Side-chain swaps in a minibinder against the La-type domain of human LARP6

The starting design is a 92-residue minibinder modelled with two helices against the HTH La-type RNA-binding domain of human La-related protein 6 (LARP6). All structures and changes in binding described here are computed, and none has been checked by measurement.

Target sequence: KPPDEELIKKLVDQIEFYFSDENLEKDAFLLKHVRRNKLGYVSVKLLTSFKKVKHLTRDWRTTAHALKYSVVLELNEDHRKVRRTTPVPLFP

Starting design: SRKKELEEELSDLKGELRFAQILEIVLKKKIQIFKRTVASMKKEGYSKEDVGRYQNLLKKTKRKLVANKKEIVRLKREVRKVAAQLAAVRAS

Folding the sequences together gives this model.
Amino acid sequence: KPPDEELIKKLVDQIEFYFSDENLEKDAFLLKHVRRNKLGYVSVKLLTSFKKVKHLTRDWRTTAHALKYSVVLELNEDHRKVRRTTPVPLFP
Amino acid sequence: SRKKELEEELSDLKGELRFAQILEIVLKKKIQIFKRTVASMKKEGYSKEDVGRYQNLLKKTKRKLVANKKEIVRLKREVRKVAAQLAAVRAS
């Protein structure tokens, strides 16, 4: 069953924040994962394990479904990974 | 009962239609973001490979929008059909 609209909004808002320039500059763990591959993809399962996301859902498939509705994030073809639609800046 | 089955089906279809309409908005916005990103990357002298990656994302997103618009038409037809069936049951 698809998640309700409220849950989708909360998931999208939280994960978009994680990928924001502001957060990536301060979140070395996530930035390292973003930079581990040339395409910038991060596992949806990993993101679902983060405390604030896990509080909303324990099912990575729910997270992936919600991310379909993000303007600033792009899922890969099998929906198991997600990245920013825009390049990550170089931080000093 | 048939009435309850039709009411549930109609509710489900309306929900699907609402999400398809939301996705249309998201895809339109993504297209604009990718267009701007491609234009900016060309102006700033990014490699043909990097620009090509974003051009491919733009093309893919446009295809998704076309498919999504077809899905919206299909869902509207289904909603109309089930609503008419429900109205007939309620009138009898």

On binder helix 1, R18 forms a salt bridge with target E5, and F19, I22, L23 and V26 gather around target Y69. Farther along, binder K29 and K30 meet target V71, and F34 rests on target T85. On helix 2, Y54 lies against target P87, while K60 and K64 pair with target E77 and E74, respectively. Each variant is made from, and compared with, the best design so far, called the template.

1. F34Y adds a hydroxyl to the helix 1 ring that rests on target T85. The swap is predicted to leave binding essentially unchanged. The tyrosine keeps that contact and hydrogen bonds to target E74, while binder I22 loses touch with target Y69. The new bond may only repay the cost of taking its partners out of water. F34 stays.

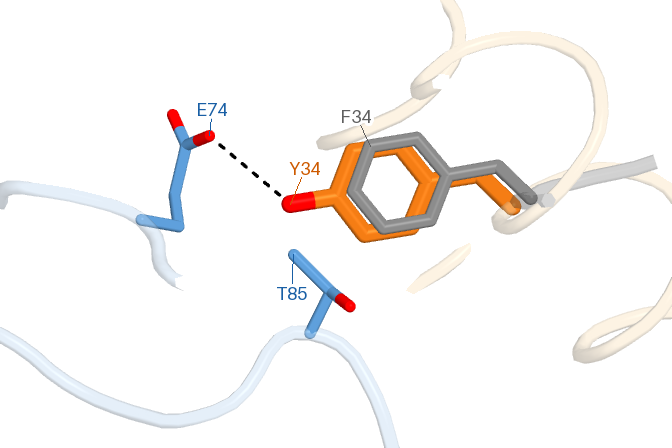
Binder swap F34Y, with the old side chain in gray, the new one in orange, and target E74 and T85 in blue. The close-ups each come from a single predicted structure, whose polar contacts are dashed; the discussion ignores those that don't recur across predictions.

2. K30L and K60T remove two binder lysines. K30 touches target V71, hydrogen bonds to the backbone of target S70 and L73, and pairs with target E74; K60 pairs with target E77. With both swaps present, the binder's hold is expected to loosen greatly. The variant cannot be placed reliably on the target, so its contacts are unknown. Leucine's inability to make the polar bonds of K30 is a plausible cause, but the two swaps are not separated. Both lysines stay.

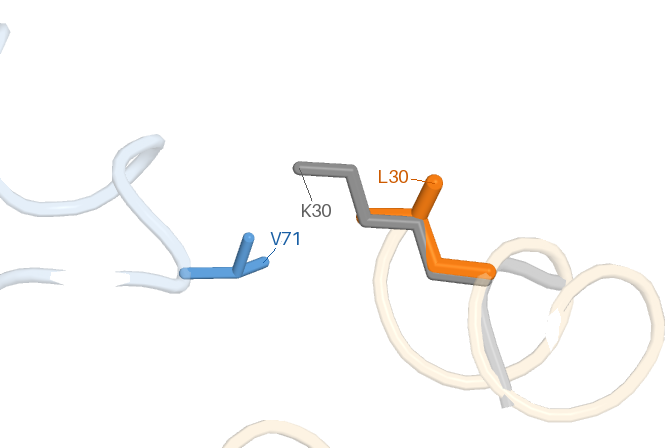
K30L beside target V71, with the old binder superimposed on the new pose.

3. V26I enlarges a helix 1 side chain lying against target Y69 and V71. The binder carrying it roughly matches the template in predicted binding. Isoleucine meets the same two residues, suggesting that its extra carbon finds little more to cover, and binder I22 slips off target Y69. The swap is not kept.

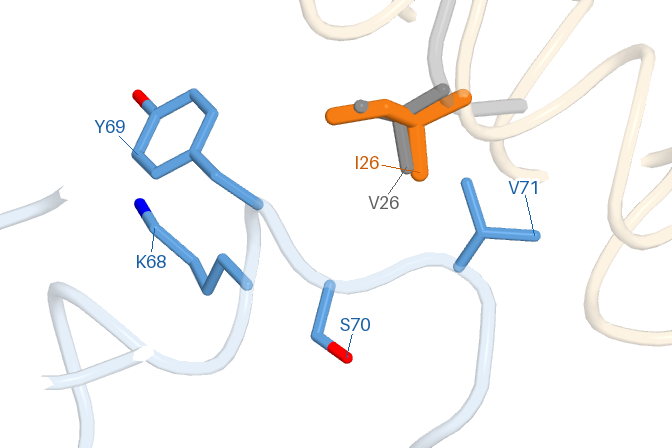
V26I with target K68, Y69, S70 and V71.

4. F19L replaces a helix 1 ring that contacts target E5, I8 and Y69. The swap strengthens predicted binding. Leucine sits against target P2, E5 and I8; binder I22 now reaches target E5, and binder Y54 bonds to the backbone of target T85. The smaller, still hydrophobic side chain may let both helices settle more comfortably. This variant becomes the template.

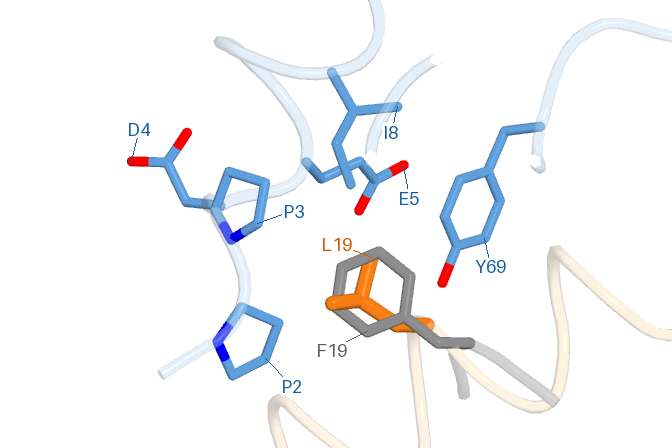
F19L with target P2, P3, D4, E5, I8 and Y69.

5. E16Y changes a helix 1 glutamate that has no lasting contact with the target. With the tyrosine present, the binder's hold is expected to tighten. The ring lies against target K1 and P2, and the residue hydrogen bonds to the K1 backbone. Binder D12 and L19 also gain contacts with target P2 and P3, respectively. The benefit probably comes from engaging the N-terminal loop of the domain with a previously idle position. Y16 is carried forward.

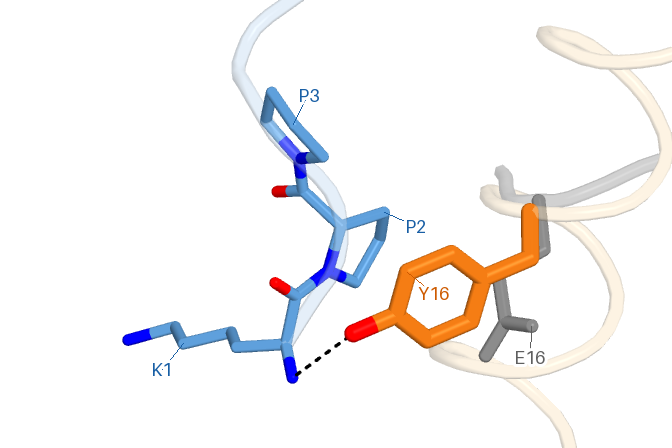
E16Y with target K1, P2 and P3.

6. Y16V removes that ring from target K1 and P2, while R53W replaces a helix 2 arginine close to the like charge of target R83. The binder carrying both is computed to bind about as well as the template. V16 touches only target P2, W53 lies on target L39 and Y41, and binder E49 pairs with target K38. A loss at position 16 may offset relief of repulsion at 53, although neither effect is isolated. Neither swap is kept.

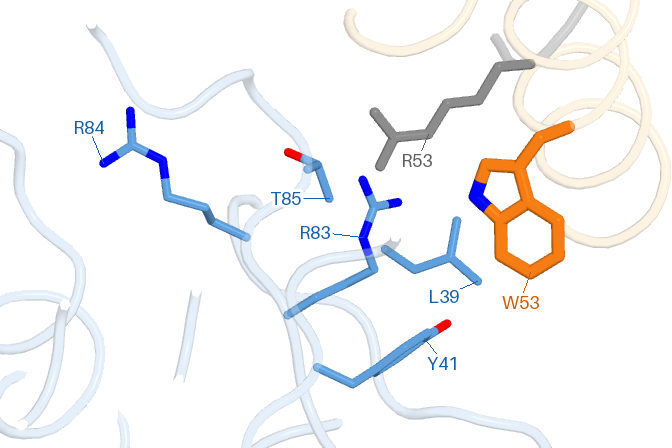
R53W with target L39, Y41, R83, R84 and T85.

7. K64Y replaces the helix 2 lysine paired with target E74. The swap leaves predicted binding about the same. Tyrosine only grazes target E77, and binder K30 also loses its salt bridge to target E74. These charge pairs may be worth little, as is common near solvent, or new contacts such as binder D12 with target K1 may compensate. The template is unchanged.

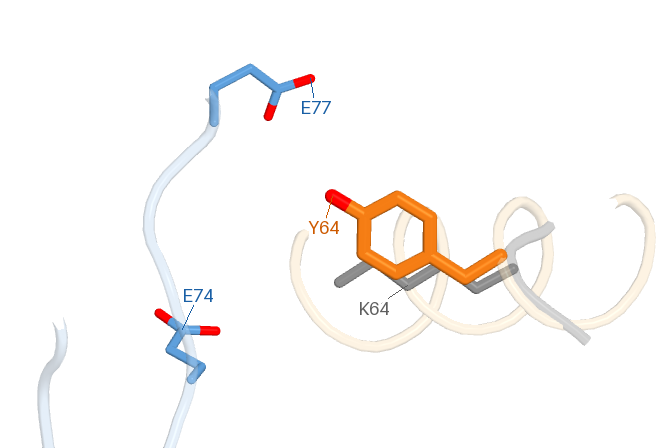
K64Y with target E74 and E77.

8. Y16W enlarges the ring on target K1 and P2, and K64E reverses the charge facing target E74. With both present, the modelled hold stays about level. W16 covers target K1, P2 and P3 without the backbone hydrogen bond, and E64 finds no stable partner. Binder K30 loses its bonds to target L73 and E74. Broader ring contact could be balancing the lost polar bonds. The pair is set aside.

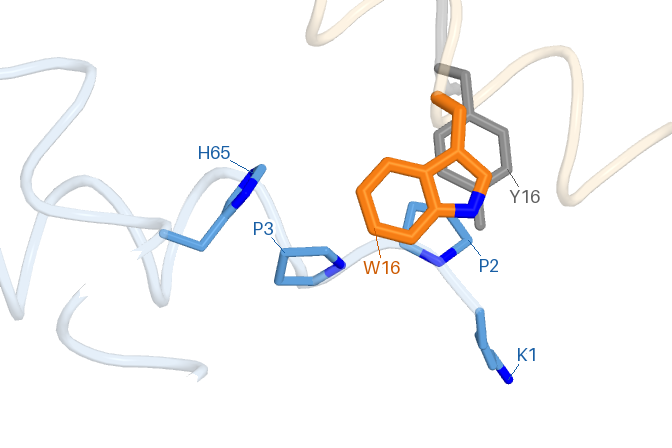
Y16W with target K1, P2, P3 and H65.

9. G15W puts a bulky ring on helix 1 where glycine only brushes target P2. The resulting binder falls behind the template in predicted binding. Tryptophan contacts target P3, D4 and E5, but binder Y16 loses both its packing and its hydrogen bond with target K1. The added bulk appears to disturb a neighboring interaction worth more than the new contacts. G15 stays.

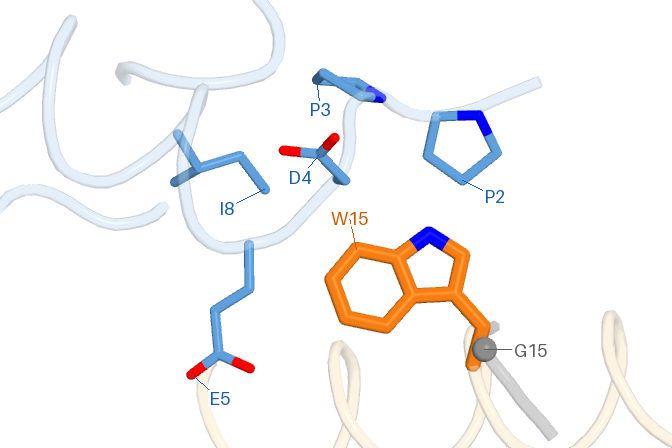
G15W with target P2, P3, D4, E5 and I8.

10. D12N neutralizes a helix 1 aspartate touching target K1 and P2. The swap is predicted to make little difference to binding. Asparagine retains only the contact with target P2, which suggests that a negative charge is not needed here. The swap is not adopted.

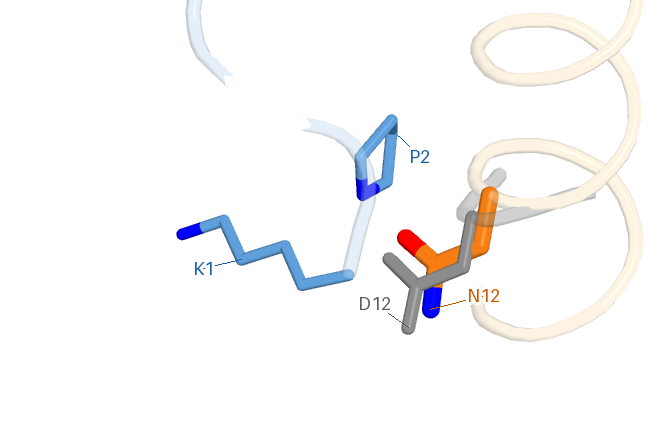
D12N with target K1 and P2.

11. D12W places a much larger side chain at the same site beside target K1 and P2. With tryptophan there, the binder's hold is expected to remain much as it is. The ring touches the same two residues, while binder K30 and K64 lose their salt bridges to target E74. Extra surface at this edge of the interface seems to bring no net benefit, and the template stands.

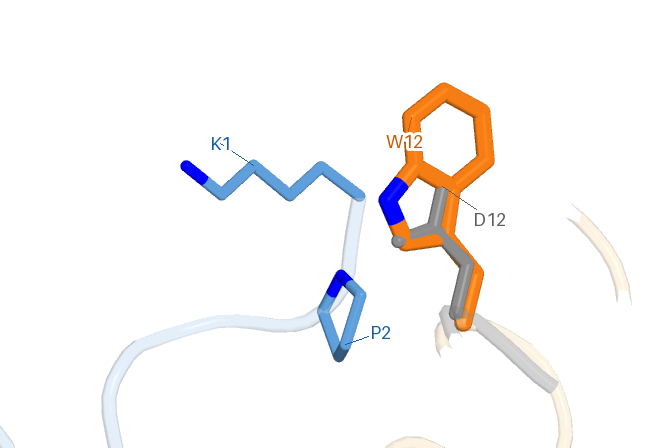
D12W with target K1 and P2.

12. R53D reverses the helix 2 charge that sits near target R83. The binder carrying it outperforms the template in predicted binding. Aspartate makes only glancing contact with target L39, but binder E49 gains a salt bridge to target K38 and binder Y54 settles against target T85. Relief of repulsion beside a positive patch is the likely reason, and Y16V may have masked a similar benefit in variant 6. D53 joins the template.

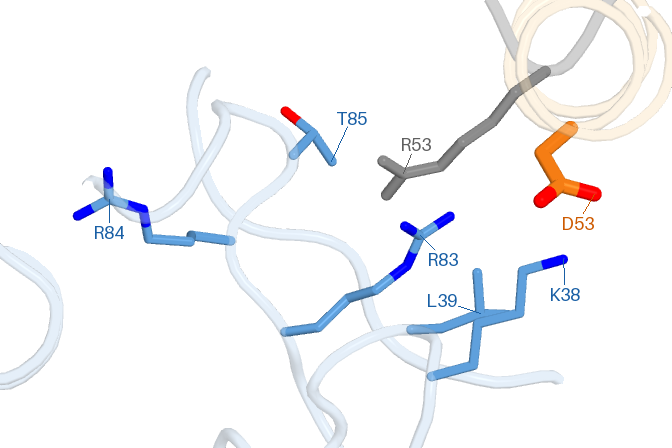
R53D with target K38, L39, R83, R84 and T85.

13. D12E lengthens the acid touching target K1 and P2, and F34S removes the ring on target T85. Together they slightly strengthen predicted binding. E12 touches only target P2 and S34 has no persistent contact, yet binder I33 now meets target V71 and V72, and binder T37 meets target T86. Removing the ring may let this end of helix 1 approach more closely, but neither swap can be credited alone. Both are carried forward.

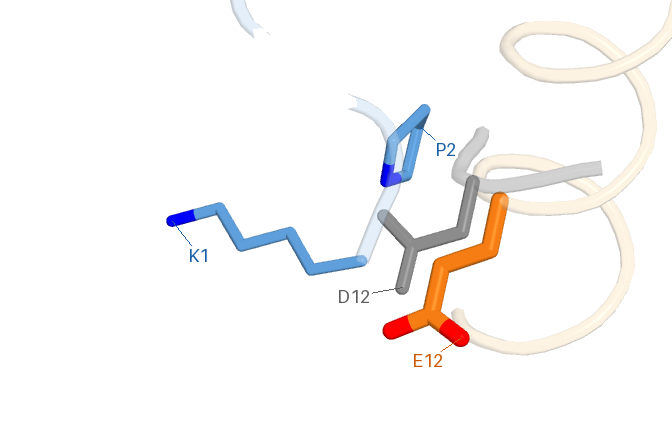
D12E with target K1 and P2.

14. E12Y replaces the glutamate now resting on target P2. With tyrosine in place, the computed hold is about the same. The ring reaches target K1 as well as P2, while packing elsewhere on helix 1 shows both gains and losses. As with asparagine and tryptophan, the position appears tolerant of very different chemistry. E12 stays.

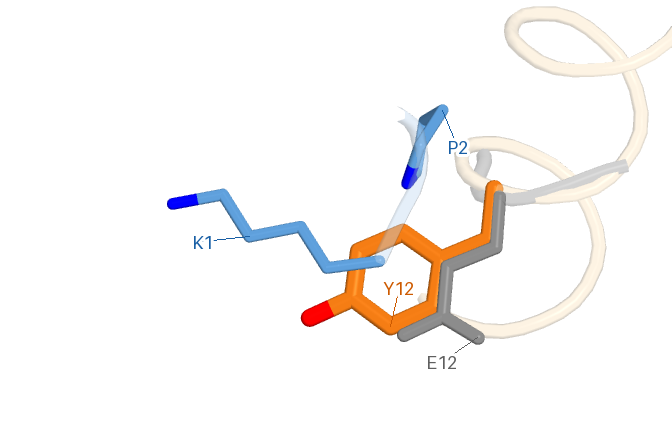
E12Y with target K1 and P2.

15. I33V shortens the helix 1 residue spanning target V71 and V72. This binder is on a par with the template in predicted binding. Valine keeps only target V71, while binder L19 gains target I8 and binder D50 pairs with target K38. The contact with target V72 seems either minor or readily offset. I33 is retained.

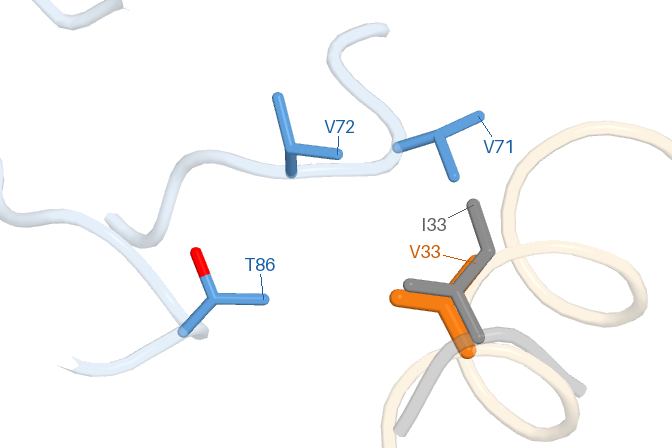
I33V with target V71, V72 and T86.

16. R18E reverses the helix 1 charge paired with target E5, and I22K puts a charge where isoleucine touches target E5 and Y69. The pair weakens predicted binding. K22 takes over the salt bridge to target E5 but does not contact target Y69, and E18 now sets a negative charge beside that same target glutamate. Repulsion and lost hydrophobic contact could both contribute. Neither swap is kept.

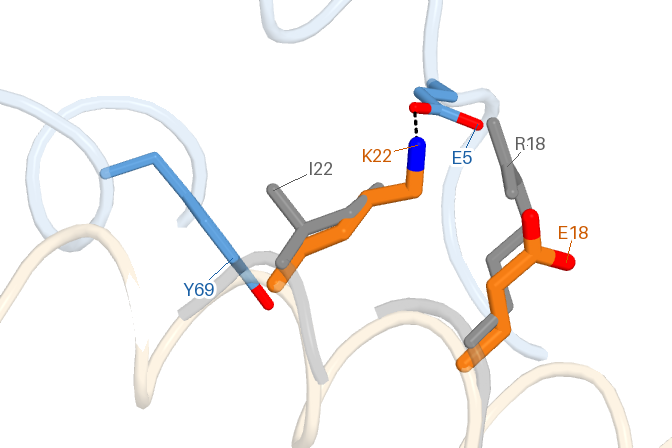
R18E and I22K with target E5 and Y69.

17. Y54W enlarges the helix 2 ring that hydrogen bonds to target R83 and lies along target T85, T86 and P87. With tryptophan present, the hold is expected to loosen. It covers the same three loop residues but bonds to the backbone of target T85 in place of R83, and binder Y46 loses target P87. Tyrosine's size and hydroxyl probably suit this loop better. Y54 stays.

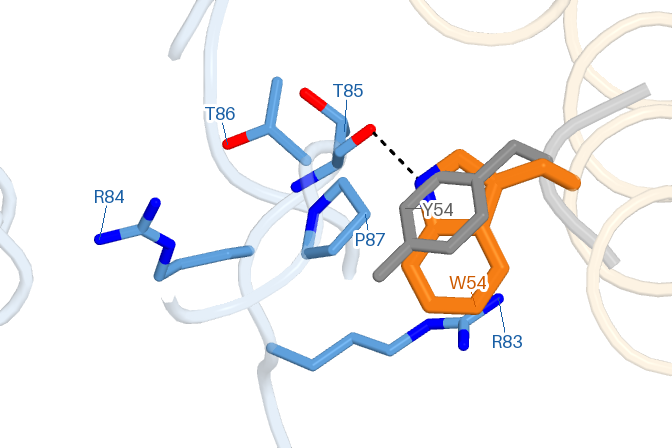
Y54W with target R83, R84, T85, T86 and P87.

18. Y54K exchanges the same ring, with its contacts to target R83 and T85 through P87, for a flexible positive side chain. The binder carrying it underperforms the template in modelled binding. Lysine pairs with target E74 and bonds to the target T85 backbone, but it gives up the ring's packing and brings like charge near target R83. Binder L57 also loses target T85. The new polar bonds apparently do not cover these costs, and the swap is dropped.

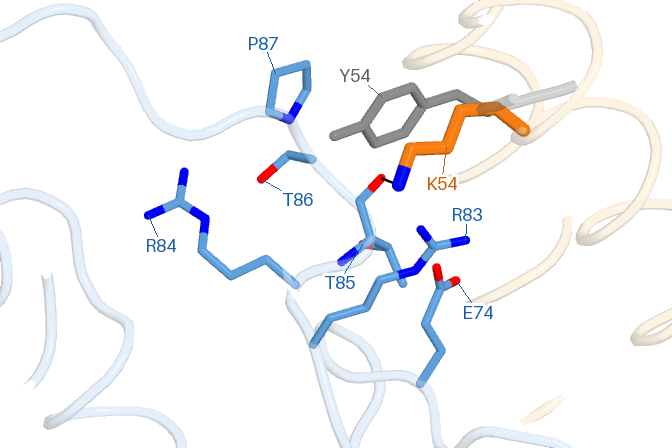
Y54K with target E74, R83, R84, T85, T86 and P87.

19. R18F removes the arginine paired with target E5, and L57M alters a helix 2 leucine lying on target E74 and T85. Together they are predicted to weaken binding. F18 rests on target E5 without a charge pair, M57 adds target R83 to the leucine's contacts, and binder L19 and I22 lose target P3 and E5, respectively. Loss of R18, shared with variant 16, is a reasonable suspect, though it is never tested alone. Neither swap is adopted.

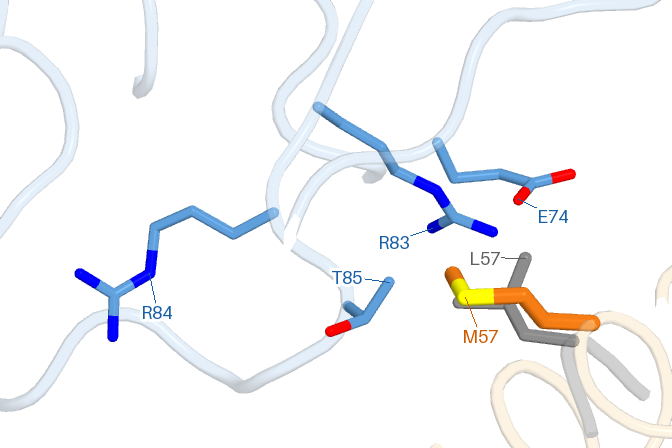
L57M with target E74, R83, R84 and T85.

The best design overall is variant 13, which carries D12E, E16Y, F19L, F34S and R53D. Its predicted binding is far better than that of the starting design, and its interface is modelled with confidence.

Final design: SRKKELEEELSELKGYLRLAQILEIVLKKKIQISKRTVASMKKEGYSKEDVGDYQNLLKKTKRKLVANKKEIVRLKREVRKVAAQLAAVRAS

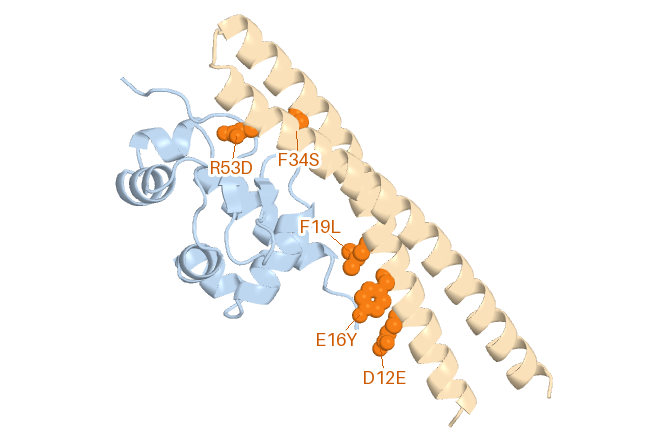
The whole final complex, with the target in pale blue, the binder in pale orange, and side chains that differ from the start as orange spheres.

At the target's N-terminal end, the predictions favor a binder with tyrosine at 16 against target K1 and P2, and leucine over phenylalanine at 19. Binder L19, I22, L23 and V26 form a hydrophobic face around target Y69, which I33 extends to target V71 and V72. On the evidence of paired swaps only, the predictions also favor keeping binder R18 opposite target E5, along with the lysines at 30 and 60. On helix 2 they favor tyrosine at 54, linking target R83 to the loop from T85 to P87, and aspartate over arginine at 53.

Binder positions 12 and 64 appear permissive, 26 and 33 accept either valine or isoleucine, and 34 does not seem to need a ring. The predictions argue against a bulky residue at 15, tryptophan or lysine at 54, positive charge beside target R83 and, less directly, negative charge beside target E5.